Q: The target is a STAS domain-containing protein, with this sequence: MAHGLQIHLHLDRGVPVLELTGDLDLTTADELRVHGRELVDAALDRTRSDAAGVSEPPAVVVLDASGVTFVDSSGLGAVVSILKRALAHRAGFSIAGSGPQLRARLAQTGLDRVVALHASTGEAVVAAIGPAADPNRRIPEGGHRAGRGDGAG

The starting minibinder is: SNKRIDIDELIDFIKENSDLDDDSLKEIKSVIERLQESLPLSAEDASDLFRQLVVVLGEYPNIGEILEEFFKKNGYIN

Backbone model:
Amino acid sequence: MAHGLQIHLHLDRGVPVLELTGDLDLTTADELRVHGRELVDAALDRTRSDAAGVSEPPAVVVLDASGVTFVDSSGLGAVVSILKRALAHRAGFSIAGSGPQLRARLAQTGLDRVVALHASTGEAVVAAIGPAADPNRRIPEGGHRAGRGDGAG
Amino acid sequence: SNKRIDIDELIDFIKENSDLDDDSLKEIKSVIERLQESLPLSAEDASDLFRQLVVVLGEYPNIGEILEEFFKKNGYIN
Repeated sequence: MAHGLQIHLHLDRGVPVLELTGDLDLTTADELRVHGRELVDAALDRTRSDAAGVSEPPAVVVLDASGVTFVDSSGLGAVVSILKRALAHRAGFSIAGSGPQLRARLAQTGLDRVVALHASTGEAVVAAIGPAADPNRRIPEGGHRAGRGDGAG
Repeated sequence: SNKRIDIDELIDFIKENSDLDDDSLKEIKSVIERLQESLPLSAEDASDLFRQLVVVLGEYPNIGEILEEFFKKNGYIN
């Protein structure tokens, strides 16, 4: 039973995103660890070289924490388990929409300098796909949310 | 001052002071390498790396004590 935390893994423009809603605590930490492993594994599956001598840039995964309402030490431990797996496999790890509890815990440990923090999933995904390497008009016209949200009409 | 730790020496120390299997040691080595690569070369880096490692590797039994002993023994922290 997933009362306390809802977890949704999806791709946003090819970037794996794990969306969280609810509490990160002792009762939800194990479920987060399982899905966090899936999050990182999704990135690893997409970064394998397609040809000899050609390698893709390191993948980045995004944890969408905008729906997280509570974090304790057990919940932080589960978030850290995702970071550990990402580090072990040389994938990047970003958190979008982190609240003050999570940010404070990351700052206390120095991990705020290891995990990229973004205000939104959109910003995290844009950073993950490398807009600096292709900064031109290939960026979604008017932002993928703003331009599309006006109802096509 | 020099803040880069000897990763092979640290892994040997962890191995000697723990019951961790080879797969866990391999994972730990990758984590240490990746974290040290991301740090700027400043006098505070060893202390920051220590704190980060204690947290990131915190699920392994006694890892904090093992890391503290190694870092103190080698002069990386006080």

A: All structures and binding effects discussed here are computed predictions, not measurements.

Q: Is the design a worse binder after V56M?

A: Yes, it is predicted to bind far worse. The binder's Val56, in helix 3, rests against the target's Val80, Lys84 and Leu111, and with methionine there is no reliable bound arrangement. Both side chains are hydrophobic, so the likely problem is fitting a longer one into that space.

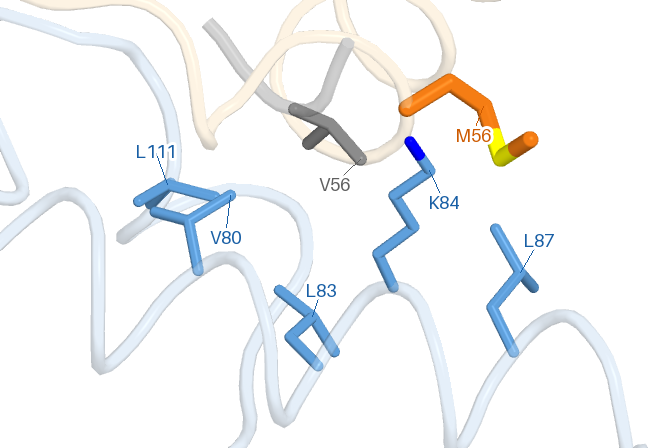
V56M near target Val80, Lys84 and Leu111, with the old side chain gray, the new one orange and target residues blue. Throughout, dashed lines are the polar contacts of just the one model drawn; some don't hold up in repeat predictions, and the text doesn't count them.

Q: Would the R34F+R51N+Q52I+V56Q candidate bind more weakly than the starting design, or more strongly?

A: Far more weakly, the prediction says, with no dependable placement on the target. The binder sheds a possible repulsion between its Arg34 and target Arg90, but also gives up Gln52's hydrogen bond to the backbone of target Gly110 and puts a polar amide at the hydrophobic Val56 site. No single change can be blamed.

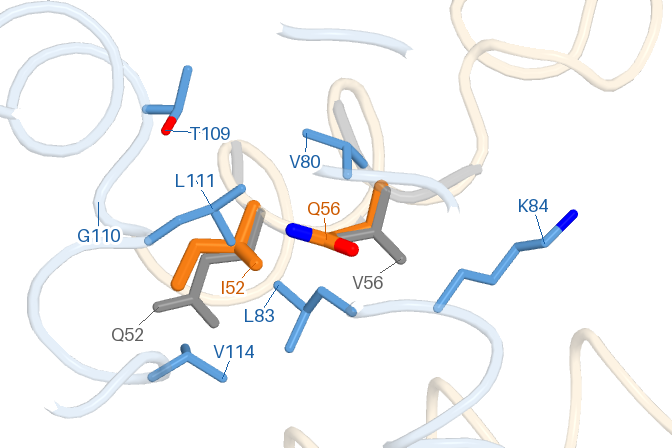
V56Q and Q52I laid onto the earlier pose, near target Val80, Lys84, Gly110 and Leu111.

Q: Does E37D+R51M+Q52L+V56Q leave binding intact?

A: No, it severely impairs predicted binding, and the complex becomes uncertain. Shortening binder Glu37 may strain its salt bridge with target Arg90, while leucine cannot make the side-chain hydrogen bond of binder Gln52. Glutamine at 56 is again a suspect, though never tried alone.

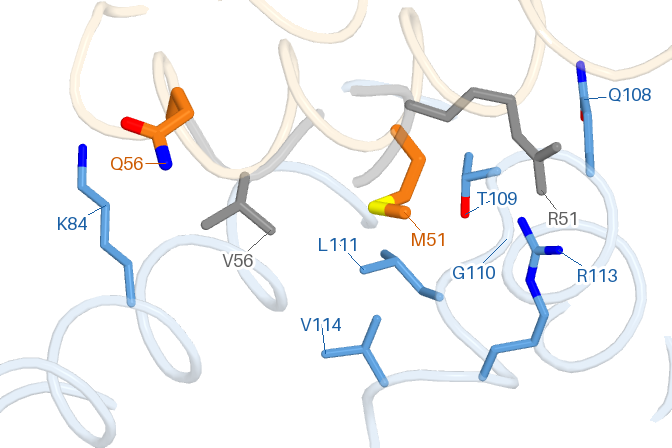
R51M and V56Q near target Lys84, Gln108, Thr109 and Leu111.

Q: Is the E59D candidate a poorer binder than the starting design?

A: No, it is predicted to be a better one, and it becomes the incumbent, the design that later changes build on. In the binder's loop after helix 3, Glu59 forms salt bridges with target Arg33 and Lys84, and the shorter Asp59 keeps only the latter. Binder Glu27 now also lies against that lysine, while binder Tyr60 loses its hydrogen bond to it and binder Val55 leaves target Leu111. A better arrangement of acids around the lysine may help, but the contacts do not clearly explain the gain.

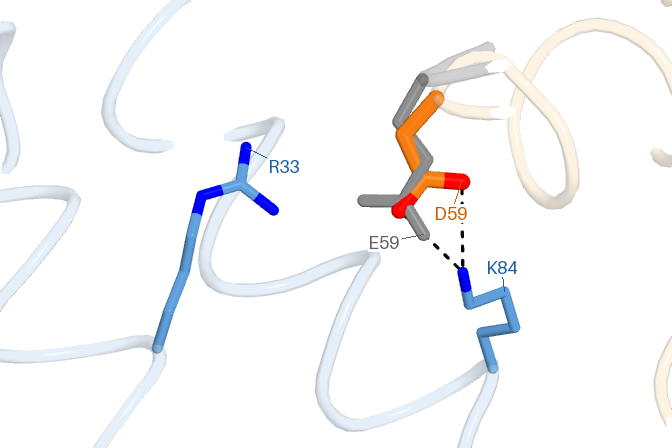
E59D beside target Arg33 and Lys84.

Q: Which direction does binding move with E27R?

A: Sharply downward in the prediction, leaving no convincing complex. Glu27, in the binder's helix 2, forms a salt bridge with target Lys84 and touches target Ala88. Arginine reverses the charge, probably turning attraction to the lysine into repulsion.

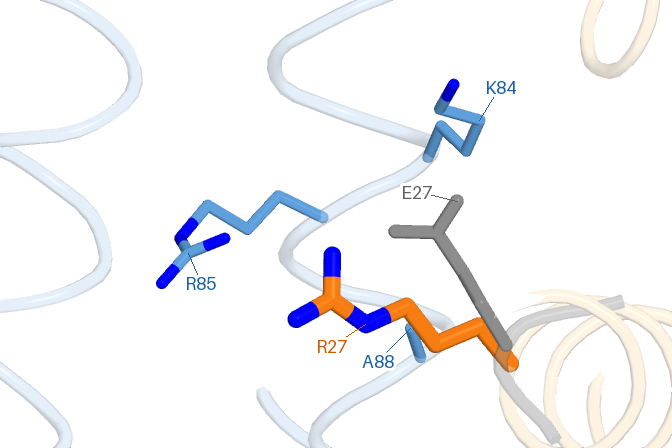
E27R laid onto the earlier pose, near target Lys84, Arg85 and Ala88.

Q: Is the design a worse binder after E27P+E37Q+V55W+Y60L than the incumbent?

A: Yes, it is expected to bind far worse, and its position on the target is unresolved. Proline removes an acidic partner of target Lys84 and may distort helix 2. Tryptophan may also be too bulky where binder Val55 meets target Val80 and Thr109.

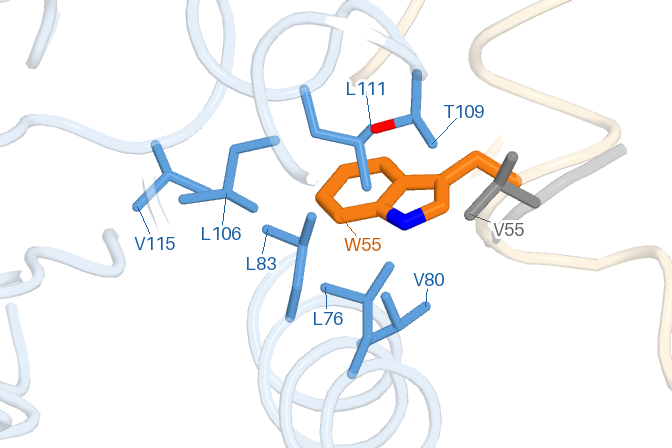
V55W laid onto the earlier pose, near target Val80, Leu83, Thr109 and Leu111.

Q: Would E27N+R34L+V55L+Y60L bind more weakly than the incumbent, or more strongly?

A: Much more weakly, by prediction, with no trustworthy new contacts to inspect. Neutral asparagine cannot keep binder Glu27's salt bridge to target Lys84, which is one plausible cause. Leucine also replaces binder Arg34, which leans on target Leu87 and Arg90, so any relief from like charges fails to rescue this combination.

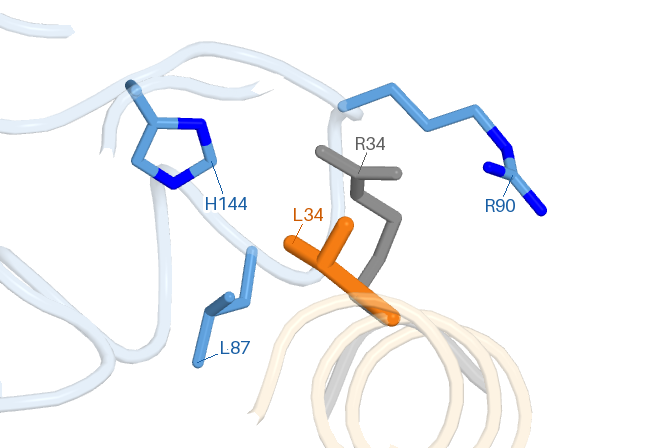
R34L laid onto the earlier pose, near target Leu87, Arg90 and His144.

Q: Does S38T+R51A+V56A+D59E leave binding intact?

A: No, computed binding falls steeply and no clear bound structure emerges. This candidate undoes the favorable Asp59 and shrinks binder Val56, perhaps leaving a gap against target Lys84 and Leu111. Binder Ser38 and Arg51 only graze the target, so their contacts offer little explanation.

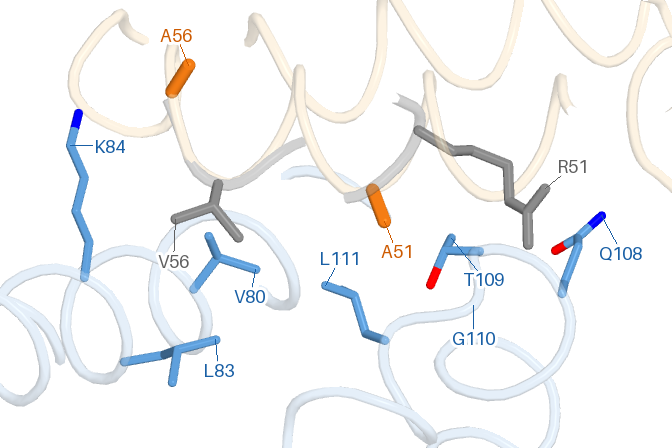
V56A and R51A near target Lys84, Gln108, Thr109 and Leu111.

Q: Is the V56W candidate a poorer binder than the incumbent?

A: Yes, a far poorer one in the prediction, without a settled position on the target. The large indole ring probably cannot fit where binder Val56 meets target Lys84 and Leu111. Together with methionine, it suggests that this site has little room to spare.

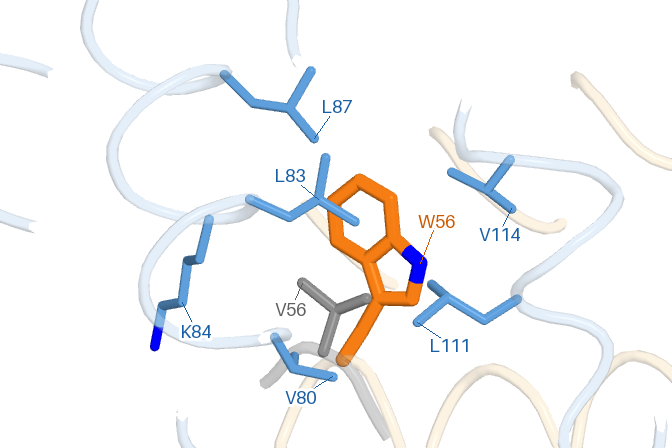
V56W near target Val80, Lys84, Leu87 and Leu111.

Q: Which way does binding move with R34Q+P40A+V56A+D59K?

A: Far downward, as modelled, and the binder finds no reliable placement. Lysine at 59 puts a positive charge where aspartate pairs with target Lys84, a likely penalty. The loss of bulk at binder Val56 may add to it, while binder Pro40 has no lasting target contact to lose.

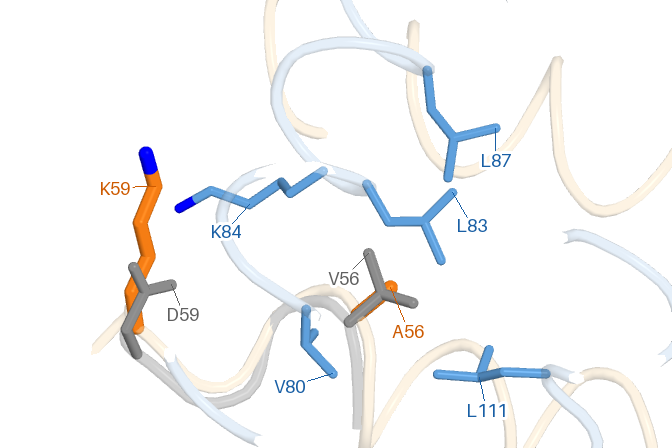
V56A and D59K laid onto the earlier pose, near target Val80, Lys84 and Leu111.

Q: Does the design bind worse after V31N+R34Q+V55M+V56L?

A: Yes, far worse by prediction, with the complex poorly defined. Binder Val31, in helix 2, covers target Leu87 and Ala88, a nonpolar surface that should suit asparagine badly. Both interface valines of helix 3 also grow longer, so crowding is another possible cause.

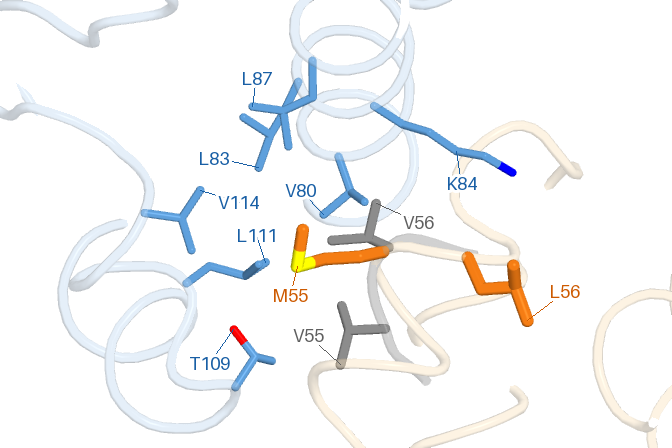
V55M and V56L near target Val80, Lys84, Thr109 and Leu111.

Q: Would the Q52H candidate bind more weakly or more strongly?

A: Far more weakly, according to the prediction. In helix 3, histidine keeps the hydrogen bond to the backbone of target Gly110 but rests on target Val114 instead of Leu111. Binder Val55 shifts from target Val80 to Leu111, which binder Val56 no longer touches. These modest rearrangements do not account for so large a loss.

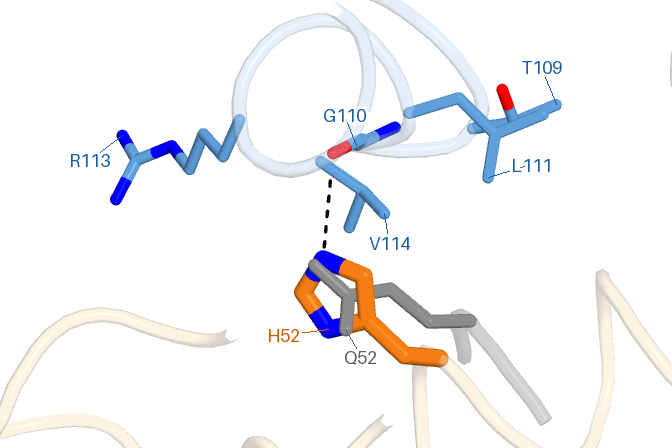
Q52H near target Gly110, Leu111 and Val114.

Q: Does S30L+S38F+L39F+Q52I leave binding intact?

A: Yes, and it improves predicted binding, so these changes join E59D in the new incumbent. Binder Ser38 only brushes target Val114, and Leu39, in the following loop, makes no consistent contact. Now Phe38 lies against Val114, and Phe39 against target Arg113 and Val114. Binder Leu30 keeps serine's contact with target Ala88, while Ile52 sits against target Gly110 without the hydrogen bond or the Leu111 contact.

Burying more nonpolar surface plausibly drives the gain, though no change can take the credit alone. Binder Val55 and Val56 shift just as they do with Q52H, so those shifts cannot distinguish the two outcomes.

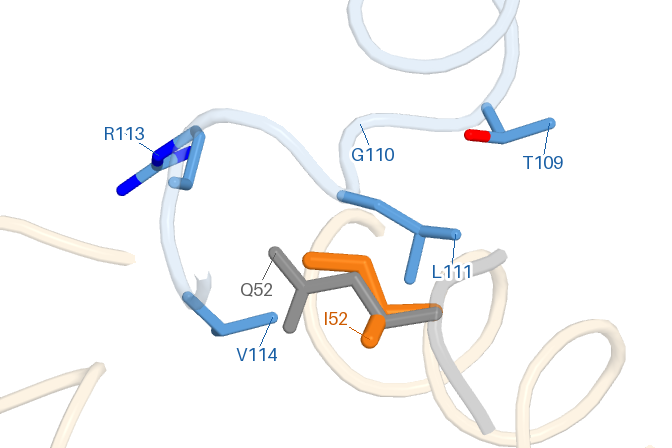
Q52I near target Gly110, Leu111, Arg113 and Val114.

Q: Is the E27L candidate a poorer binder than this incumbent?

A: Yes, it is predicted to be poorer. Binder Leu27 touches target Ala88 but gives up glutamate's salt bridge and close contact with target Lys84. As with arginine at this position, the result suggests that the negative charge matters, and a hydrophobic contact does not make up for it.

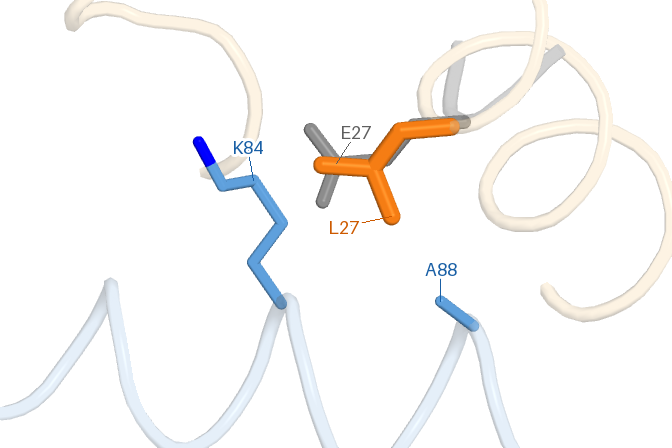
E27L beside target Lys84 and Ala88.

Q: Which direction does binding take with L30F+R34Y+R51Y+V56R?

A: Steeply downward in the prediction, with no credible bound arrangement. Arginine puts a long, positive side chain where binder Val56 touches target Lys84, which could cause both crowding and repulsion. The three new aromatic rings may contribute too.

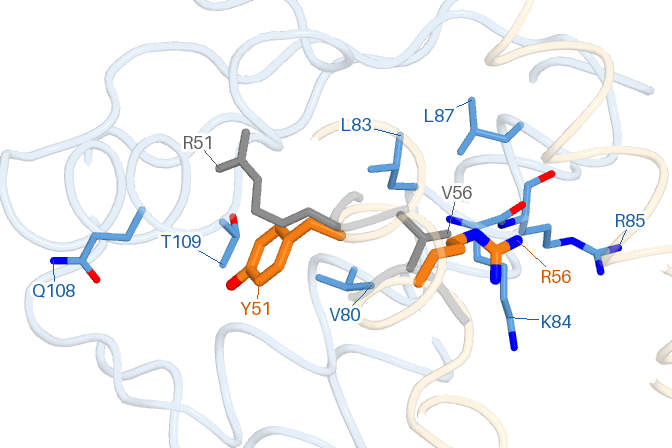
V56R and R51Y laid onto the earlier pose, near target Val80, Lys84, Gln108 and Thr109.

Q: Is the design a worse binder after V55I?

A: No, it is expected to bind about the same, and the incumbent keeps valine. Binder Ile55 retains the contacts with target Thr109 and Leu111 and also reaches target Val80. A slightly larger side chain with the same branching seems tolerated, but the added contact brings no clear benefit.

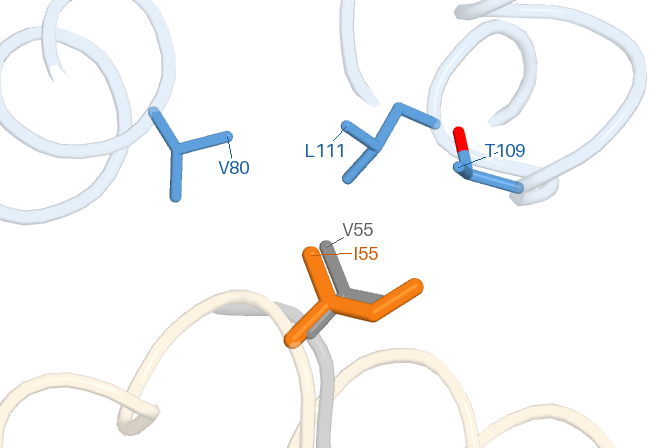
V55I near target Val80, Thr109 and Leu111.

Q: Would V31I+L35I+L57P+D59N bind more weakly than the incumbent, or more strongly?

A: Far more weakly, as computed, and no well-defined complex results. Proline may disrupt helix 3, and asparagine removes the charge that binder Asp59 offers target Lys84. The isoleucines also reshape the surface that binder Val31 and Leu35 present to target Leu87. These effects cannot be separated.

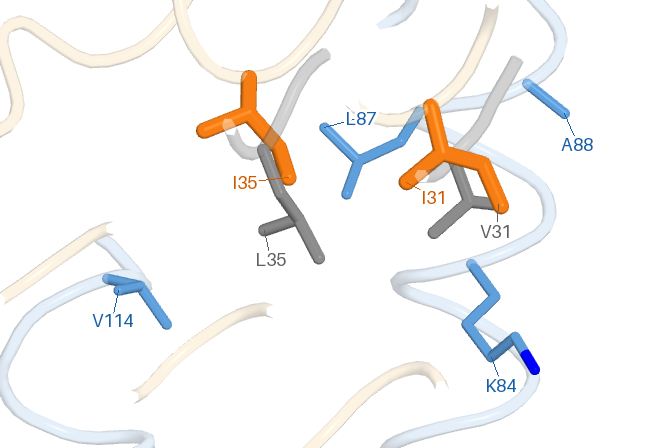
V31I and L35I near target Lys84, Leu87, Ala88 and Val114.

Q: Which design comes out best overall?

A: The one carrying S30L+S38F+L39F+Q52I+E59D, which is predicted to bind far better than the start and has a confidently modelled interface. Its sequence is: SNKRIDIDELIDFIKENSDLDDDSLKEIKLVIERLQEFFPLSAEDASDLFRILVVVLGDYPNIGEILEEFFKKNGYIN

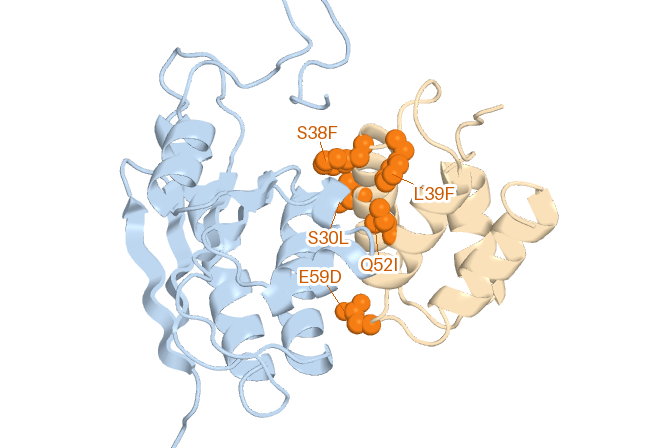
The whole final complex, with the target pale blue, the binder pale orange and side chains that differ from the start as orange spheres.

Q: What does this target want from a binder?

A: The predictions favor a hydrophobic center bordered by acids. Binder Glu27 and Asp59 both pair with target Lys84, with aspartate preferred over glutamate at 59. Binder Glu37 and Asp48 pair with target Arg90 and Arg113, although neither is changed in isolation.

In the center, binder Leu30, Val31 and Leu35 cover target Leu87 and Ala88, Phe38 and Phe39 extend the cover over target Val114, and Ile52 and Val55 meet the target from Thr109 to Leu111. The new hydrophobic residues among these are supported only as a group. Binder position 55 accepts valine or isoleucine, while 56 fares best with compact valine.

The predictions argue against losing or reversing the charge at binder position 27, enlarging 56 or placing histidine at 52. More tentatively, since these appear only in combinations, they disfavor polar residues at 31 or 56, losing the acid at 59, and prolines within the interface helices.